# A nanobody against a Caudoviricetes head-to-tail adaptor

Target, the head-to-tail adaptor from Caudoviricetes: MHDEHKLTAVRAAAAYGERVAIFAETLPAAQGIMPEFEALGIMADVVARFRRVNGSHSIAFDRSGGSIEFRSLNSNGCRGASFDRVYVPVCTEPDKVREVLPCLNVSGGPLVGY

Starting nanobody (the binder, numbered sequentially rather than by an antibody scheme): QVQLQESGGGLVQPGGSLRLSCTASESISNFNYIGWYRQISGKERELVARIAMAAPETDYSDSVKGRFTITRDNTKNTVYLQMNSLKRGDTAVYYCNARRRVNGQPEHIWGQGTQVTVSS

Predicted starting complex, target first:
């Protein structure tokens, strides 16, 4: 995941209290992105808390109440969830994109290709 | 109940300037962010600008970048939107919006809206 996208996601969650979803094609691919966030030098400054739960990886930002969640396009990734900002791979099939868009219905927030 | 008091709207010629103000009835540090949305006639509300309360961060829509500036004054519980180089396409009702979390759930507070009209 490009550093600009990672920094923008952290800014949305840590500064603005947003709930961010990062999708990948498979759950292992999605969970493999979280270490890239841990490597960002700013993560200690924003008091990020990393959670590794089987099937559910996330970053919590306790000061703002925001979060970054790592989800799979191959599962019930958005079911029952509402997000303020969503990231999908740039080559994601249009049918998969349509399945993710309801995550943004309440917020009206952006869908970003990474 | 939290109230948002808006002011500063009106009629201006293209190229002119206006400053919108939004004053909260409590400390603005209690919110995640405060900003403005606008509703252009026949369209859905869109984000114009917002400013974070917990960090020195601002967001602007692409259509207003370089022309609009959002600032805050915590001592007055007020957020300002300076609108320069106004265009006819900026004509809209502008709504102040504040967001916070209450018991883990997002809550949005909206102002009444103020009309901005750019016309010669």
């Amino acid at each position: 995941m490009h550093d600009e996208h990672k920094l923008t996601a952290v800014r949305a969650a840590a500064a603005y209290g947003e709930r961010v979803a990062i999708f990948a094609e498979t759950l292992p691919a999605a969970q493999g992105i979280m270490p890239e966030f841990e490597a960002l030098g700013i993560m200690a400054d924003v008091v990020a808390r990393f959670r590794r739960v089987n099937g559910s990886h996330s970053i919590a930002f306790d000061r703002s109440g925001g979060s970054i969640e790592f989800r799979s396009l191959n599962s019930n990734g958005c079911r029952g969830a509402s997000f303020d900002r969503v990231y999908v791979p740039v080559c994601t099939e249009p049918d998969k994109v349509r399945e993710v868009l309801p995550c943004l219905n309440v917020s009206g927030g952006p869908l970003v290709g990474y | 109940q939290v109230q948002l008091q808006e002011s500063g709207g009106g009629l201006v010629q293209p190229g002119g300037s206006l400053r919108l103000s939004c004053t909260a009835s409590e400390s603005i540090s209690n919110f995640n962010y405060i900003g403005w949305y606008r509703q252009i006639s026949g369209k859905e509300r869109e984000l114009v600008a917002r400013i974070a309360m917990a960090a020195p961060e601002t967001d602007y829509s692409d259509s207003v970048k370089g022309r609009f500036t959002i600032t805050r004054d915590n001592t007055k519980n007020t957020v300002y939107l300076q609108m320069n180089s106004l265009k006819r396409g900026d004509t809209a009702v502008y709504y102040c919006n504040a967001r916070r979390r209450v018991n883990g759930q997002p809550e949005h507070i909206w102002g009444q809206g103020t009309q901005v009209t750019v016309s010669s």

All structures and effects described here were computed by a prediction model, not measured.

## Round 1: R50G/R101K

R50G/R101K was predicted to destabilize the complex severely. In the starting design, Arg50 of the binder's CDR2 lay against target Tyr16 and formed a salt bridge with Glu18, while Arg101 of CDR3 hydrogen-bonded to the target backbone at Gly17 and Gly65. Glycine removed the first side chain, and lysine offered fewer hydrogen-bond donors than the second. The variant could not be placed reliably on the target, and the two effects could not be separated. The starting design remained the baseline.

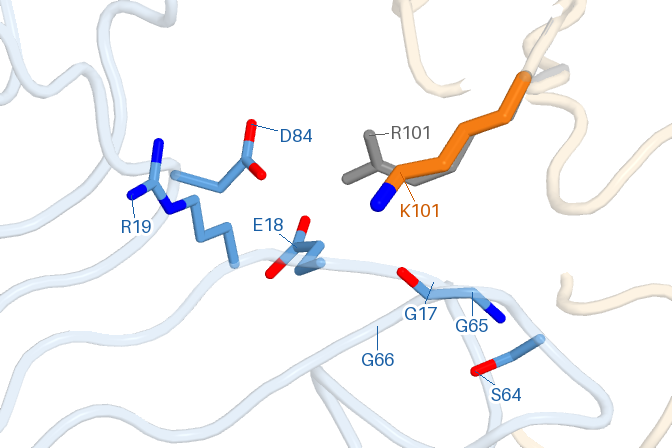
R101K overlaid on the earlier pose near target Gly17, Gly65 and Asp84, with the old side chain gray, the new one orange and target residues blue. Throughout, dashed lines are the polar contacts of just the one model drawn; the discussion ignores those that don't recur across predictions.

## Round 2: T58L/R99N

With T58L/R99N, predicted binding was reduced. Binder position 58 in CDR2 kept its backbone hydrogen bonds to target Arg11 and Tyr16. In CDR3, Arg99 had formed a salt bridge with target Asp84 and a hydrogen bond to the Gly17 backbone, whereas neutral Asn99 only hydrogen-bonded to Asp84. Losing the charge pair was a plausible cause, though neither mutation was isolated. Both were dropped.

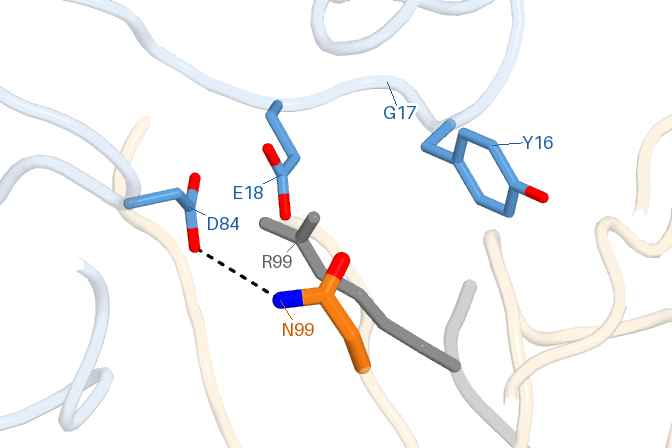
R99N with target Gly17 and Asp84.

## Round 3: N32Q/T58S

The N32Q/T58S variant was predicted to bind better. In CDR1, Asn32 had touched target Tyr16 and hydrogen-bonded to the Ser64 backbone. Gln32, one methylene longer, gave up Tyr16 but bonded to the backbones of both Ser64 and Gly17, linking two target loops. Ser58 preserved the threonine's backbone bonds. Binder Ala54 also gained contact with target Ser64, while Arg99 and Arg101 lost some bonds to the target backbone. Glutamine's reach may have helped, but the gain belonged to the pair, which entered the baseline.

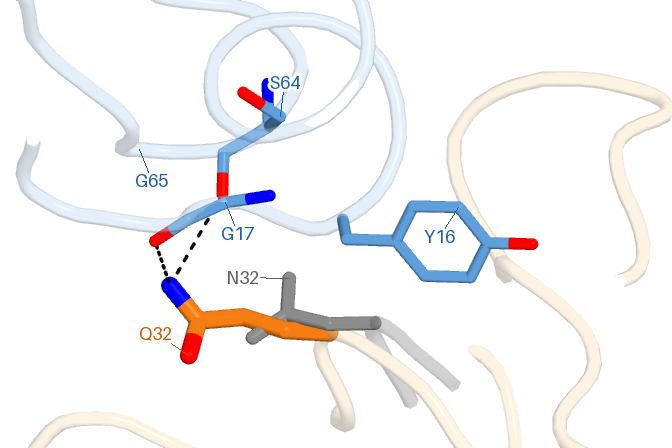
N32Q with target Tyr16, Gly17 and Ser64.

## Round 4: Y33R

Y33R was predicted to destabilize the complex strongly and was rejected. Tyr33 in CDR1 had rested against target Tyr16, and arginine still touched it, so lost contacts did not explain the result. A flexible, charged chain was probably a poor substitute for an aromatic ring beside that tyrosine.

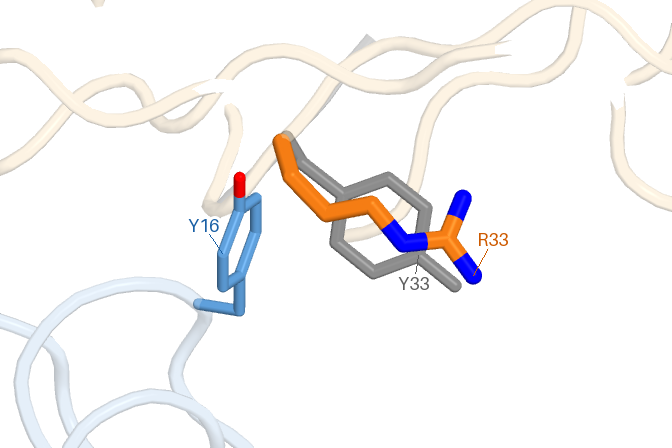
Y33R with target Tyr16.

## Round 5: R99P

Predicted binding fell sharply with R99P. The binder's salt bridge to target Asp84 disappeared, and proline made no lasting contact in its place. Hydrogen bonds from binder Gln32 to target Ser64, and from Glu57 and Ser58 to target Tyr16, were also lost. Besides removing the charge, proline may have distorted the base of CDR3. Arg99 stayed.

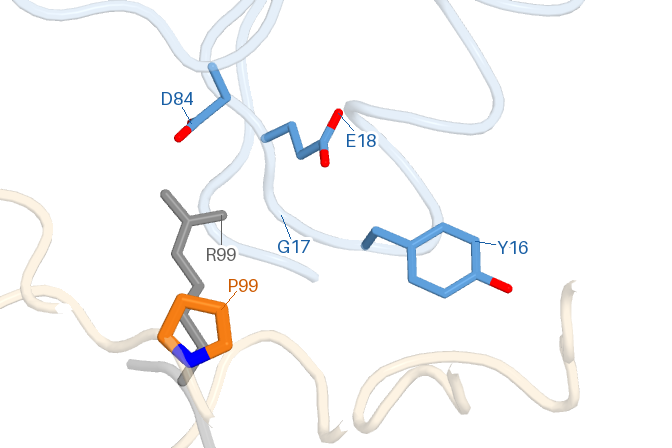
R99P with target Gly17 and Asp84.

## Round 6: E57M

E57M left predicted binding essentially unchanged. Glu57 in CDR2 had lain across target Arg11, Ala15 and Tyr16, with a salt bridge to Arg11 and a backbone hydrogen bond to Tyr16. Methionine kept only the packing against Arg11 and Ala15, while binder Asp59 gained a hydrogen bond to Tyr16. This salt bridge thus appeared dispensable, perhaps because Asp59 also paired with Arg11. The baseline kept Glu57.

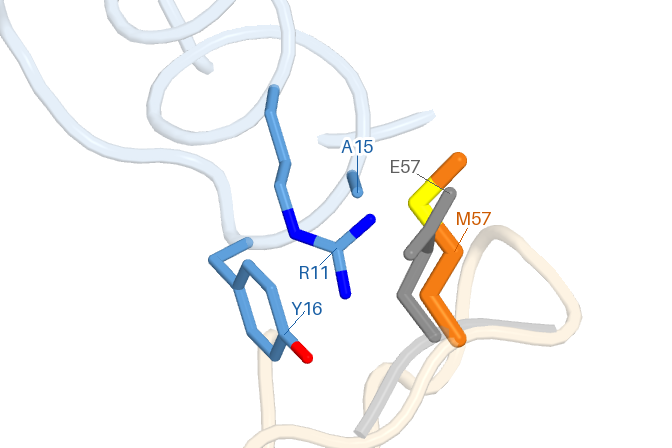
E57M with target Arg11, Ala15 and Tyr16.

## Round 7: D59S

The D59S variant was predicted to bind much worse and was discarded. Asp59, at the end of CDR2, had formed a salt bridge with target Arg11, touched Tyr16 and bonded to it through the backbone. With serine, the model found no dependable arrangement of the complex. A small neutral side chain apparently could not replace an acid in this part of the interface.

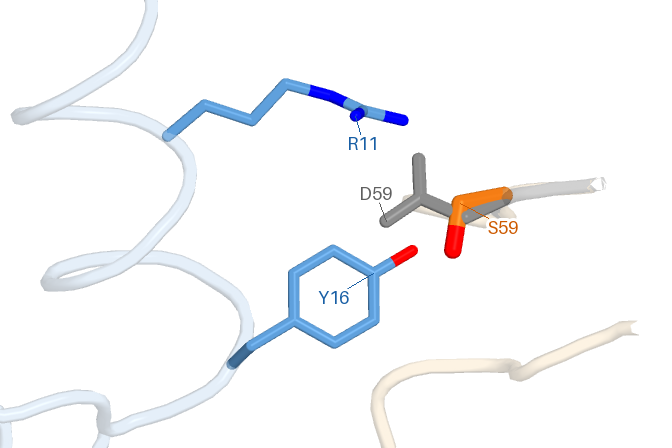
D59S overlaid on the earlier pose beside target Arg11 and Tyr16.

## Round 8: P106I

P106I reduced predicted binding, although neither residue at this CDR3 position made persistent contact with the target. Elsewhere, binder Arg101 lost a salt bridge to target Asp84, and Arg99 came against target Glu18. The effect was probably indirect, with proline's rigidity helping to shape the loop. Pro106 was retained.

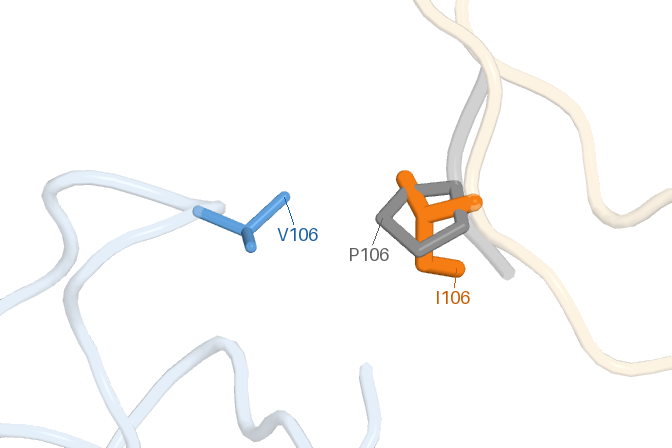
Binder mutation P106I with the target's Val106.

## Round 9: A55L

A55L was predicted to stabilize the complex. Ala55 in CDR2 had reached only target Ala15, whereas leucine covered both Ala14 and Ala15. These small helical residues offered a nonpolar surface, and burying more of it likely accounted for the gain. Leu55 joined Gln32 and Ser58 in the baseline.

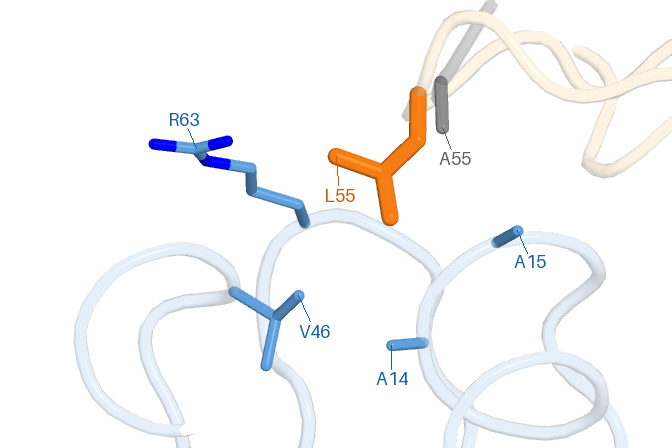
A55L with target Ala14, Ala15, Val46 and Arg63.

## Round 10: E57D

Predicted binding was about the same after E57D. The shorter acid preserved the binder's contacts with target Arg11, Ala15 and Tyr16, including the salt bridge, and added a hydrogen bond to Tyr16. As with methionine, the position seemed tolerant, and the extra bond brought no evident benefit. Glu57 stayed.

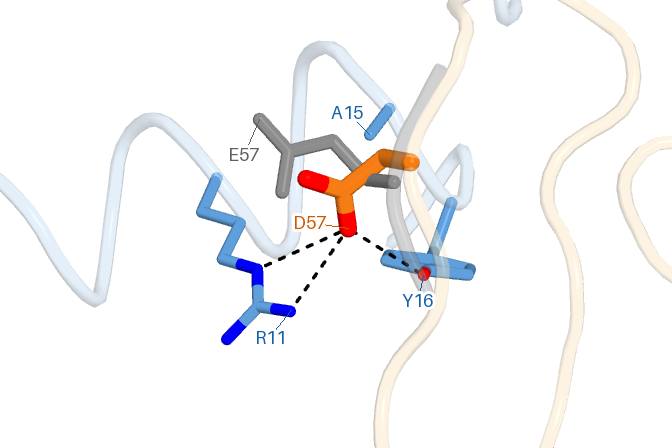
E57D with target Arg11, Ala15 and Tyr16.

## Round 11: A52L/D59E

A large loss of predicted binding followed A52L/D59E. Ala52 in CDR2 had fitted against target Ala15 and Tyr16, but leucine touched only Tyr16. Glu59 still paired with target Arg11. Nearby, binder Arg50 and Glu57 lost their salt bridges to target Glu18 and Arg11, respectively, and Leu55 left target Ala14. The added bulk may have displaced CDR2, though this round could not show which mutation was responsible. Neither was kept.

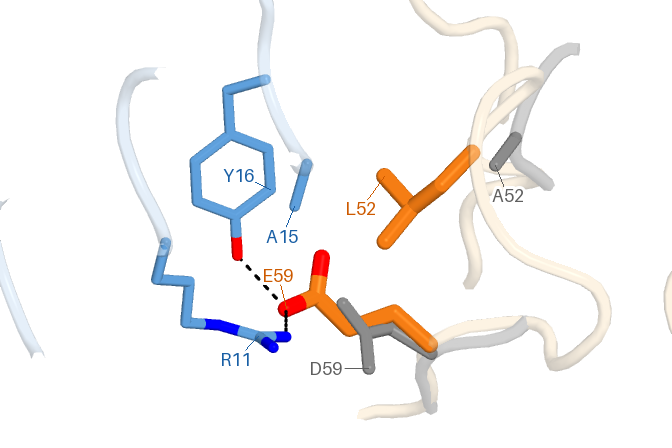
A52L/D59E with target Arg11, Ala15 and Tyr16, the old binder overlaid on the new pose.

## Round 12: A54L/S58Y

A54L/S58Y was predicted to destabilize the complex greatly, and the baseline stood. Leu54 in CDR2 touched target Arg63 and Ser64 as alanine had, and Tyr58 kept the backbone bonds to target Arg11 and Tyr16. Binder Gln32, however, lost both its hydrogen bond and its packing with target Gly17. Either larger side chain could have shifted the fit.

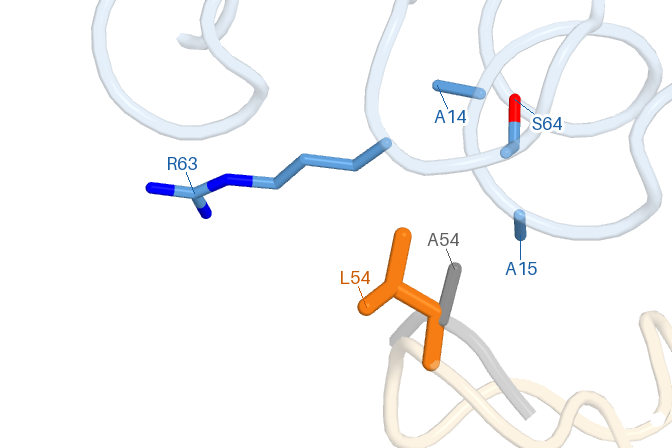
A54L with target Arg63 and Ser64.

## Round 13: A54I

The A54I variant was predicted to bind worse and was set aside. Isoleucine met the same target residues as alanine, Arg63 and Ser64, and binder Gln32 again parted from target Gly17. Seeing this with a single mutation suggested that bulk at position 54 interfered with the glutamine's placement.

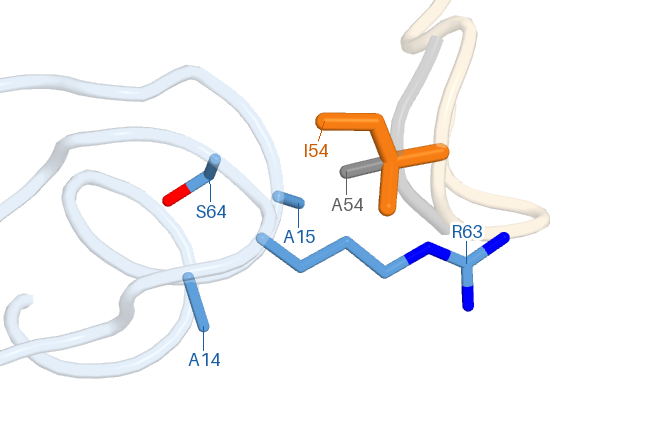
A54I with target Arg63 and Ser64.

## Round 14: M53Q/L55R

Predicted binding declined with M53Q/L55R. In CDR2, Met53 had only grazed target Ala15, while Leu55 had covered Ala14 and Ala15. The variant docked differently, with Gln53 against target Val106 and Arg55 beside the like-charged target Arg19. Arginine was probably ill suited to the alanine patch, although the glutamine may have contributed. Both mutations were rejected.

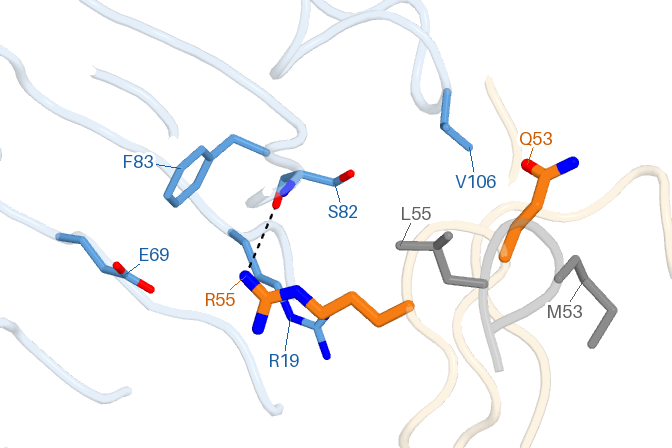
M53Q/L55R near target Arg19 and Val106, the old binder overlaid on the new pose.

## Round 15: R99K

R99K reduced predicted binding. Despite keeping the positive charge, lysine did not reproduce the binder's salt bridge with target Asp84 and merely brushed Gly17. Together with the asparagine and proline variants, this suggested a need for arginine's reach and broad guanidinium group. Arg99 remained.

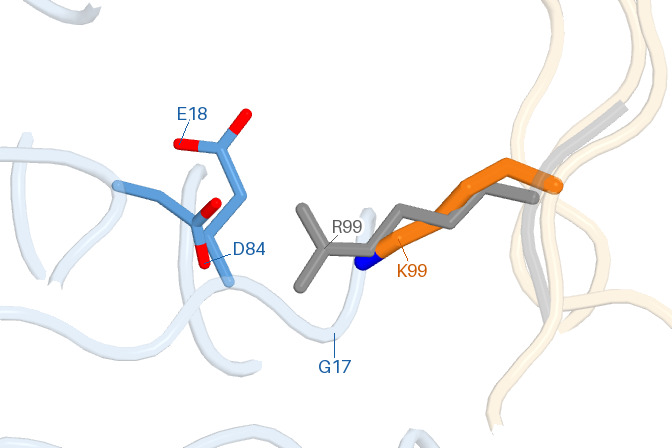
R99K with target Gly17 and Asp84.

## Round 16: Q32L

With Q32L, the binder was predicted to bind far worse. Leucine touched target Ser64 but could not replace the amide's hydrogen bonds to the Gly17 and Ser64 backbones. Binder Ala54 also lost contact with target Ser64, and Ser58 and Asp59 lost their bonds to target Arg11. These exposed loop backbones seemed to need a polar partner, and Gln32 was kept.

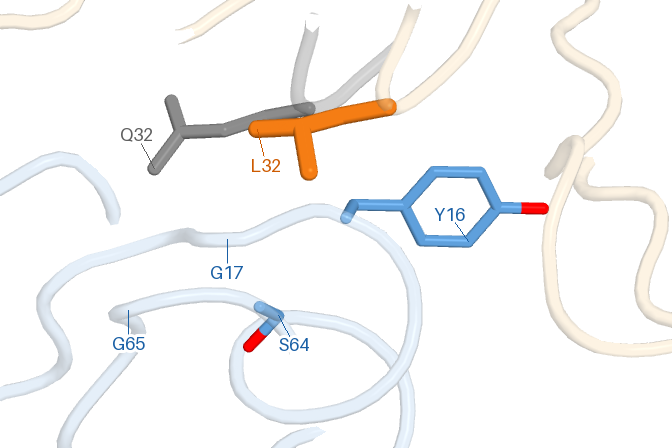
Q32L with target Gly17 and Ser64.

## Round 17: D59E

D59E alone made no appreciable difference to predicted binding and was not adopted. Binder Glu59 kept the backbone bond to target Tyr16, but neither the packing against it nor the Arg11 salt bridge. The penalty for serine therefore could not be ascribed simply to that bridge; a nearby negative charge may have sufficed. The result also pointed to A52L, alone or in combination, as the cause of the loss in round 11.

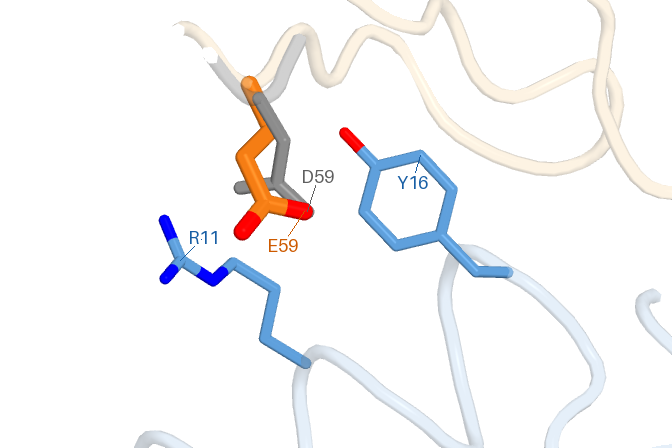
D59E with target Arg11 and Tyr16.

## Round 18: A52P/D59E

A52P/D59E was predicted to destabilize the complex, and neither mutation was carried forward. Binder Pro52 retained alanine's contacts with target Ala15 and Tyr16, while Glu59 behaved as it had alone. Proline was thus the likelier cause. The contacts did not show why, though its ring may have strained the CDR2 backbone.

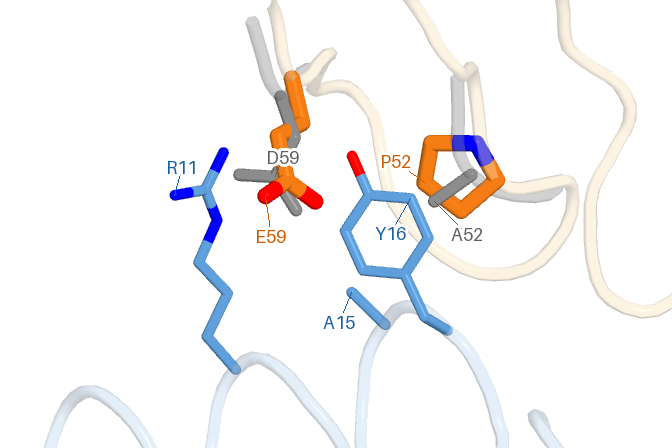
A52P/D59E with target Arg11, Ala15 and Tyr16.

## Round 19: R101L

R101L improved predicted binding. Arg101 in CDR3 had hydrogen-bonded to the backbone of target Gly17, whereas leucine settled against Gly65. Glycine leaves the backbone open to close packing, and a compact nonpolar group may have covered it at less cost than a flexible, strongly hydrated arginine. Leu101 entered the baseline.

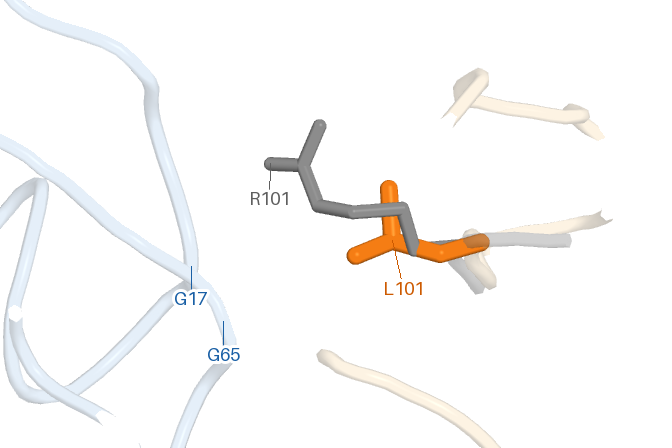
R101L with target Gly17 and Gly65.

## The resulting design

The best design combined N32Q/T58S/A55L/R101L. It was predicted to bind far better than the starting nanobody, with a confidently modelled interface.

Final sequence: QVQLQESGGGLVQPGGSLRLSCTASESISNFQYIGWYRQISGKERELVARIAMALPESDYSDSVKGRFTITRDNTKNTVYLQMNSLKRGDTAVYYCNARRLVNGQPEHIWGQGTQVTVSS

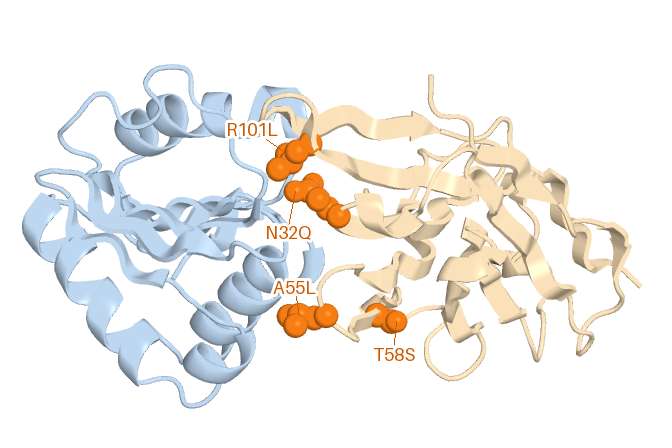
The whole final complex, with the target pale blue, the binder pale orange and side chains that differ from the start as orange spheres.

## What the target wants from a binder

The predictions favored a binder that surrounded target Tyr16, using the aromatic Tyr33, a small Ala52 and Arg50, which also paired with target Glu18 but was never mutated alone. Glutamine at binder position 32 linked the target backbone at Gly17 and Ser64, and arginine at 99 reached target Asp84. Leucine was favored at 55, over target Ala14 and Ala15, and at 101, against target Gly65.

Near target Arg11, the predictions favored an acid at binder position 59, either aspartate or glutamate, while 57 accepted either acid or methionine. Position 58 bonded through its backbone and carried serine in the best design.

Changes to avoid, by these predictions, were added bulk at binder positions 52 and 54, arginine at 33, leucine at 32, serine at 59 and replacement of Arg99, even by lysine. Pro106 was also worth preserving despite its lack of direct contact. Larger nonpolar side chains were favored on the open target surfaces at Ala14, Ala15 and Gly65, but not where they upset the surrounding hydrogen bonds and salt bridges.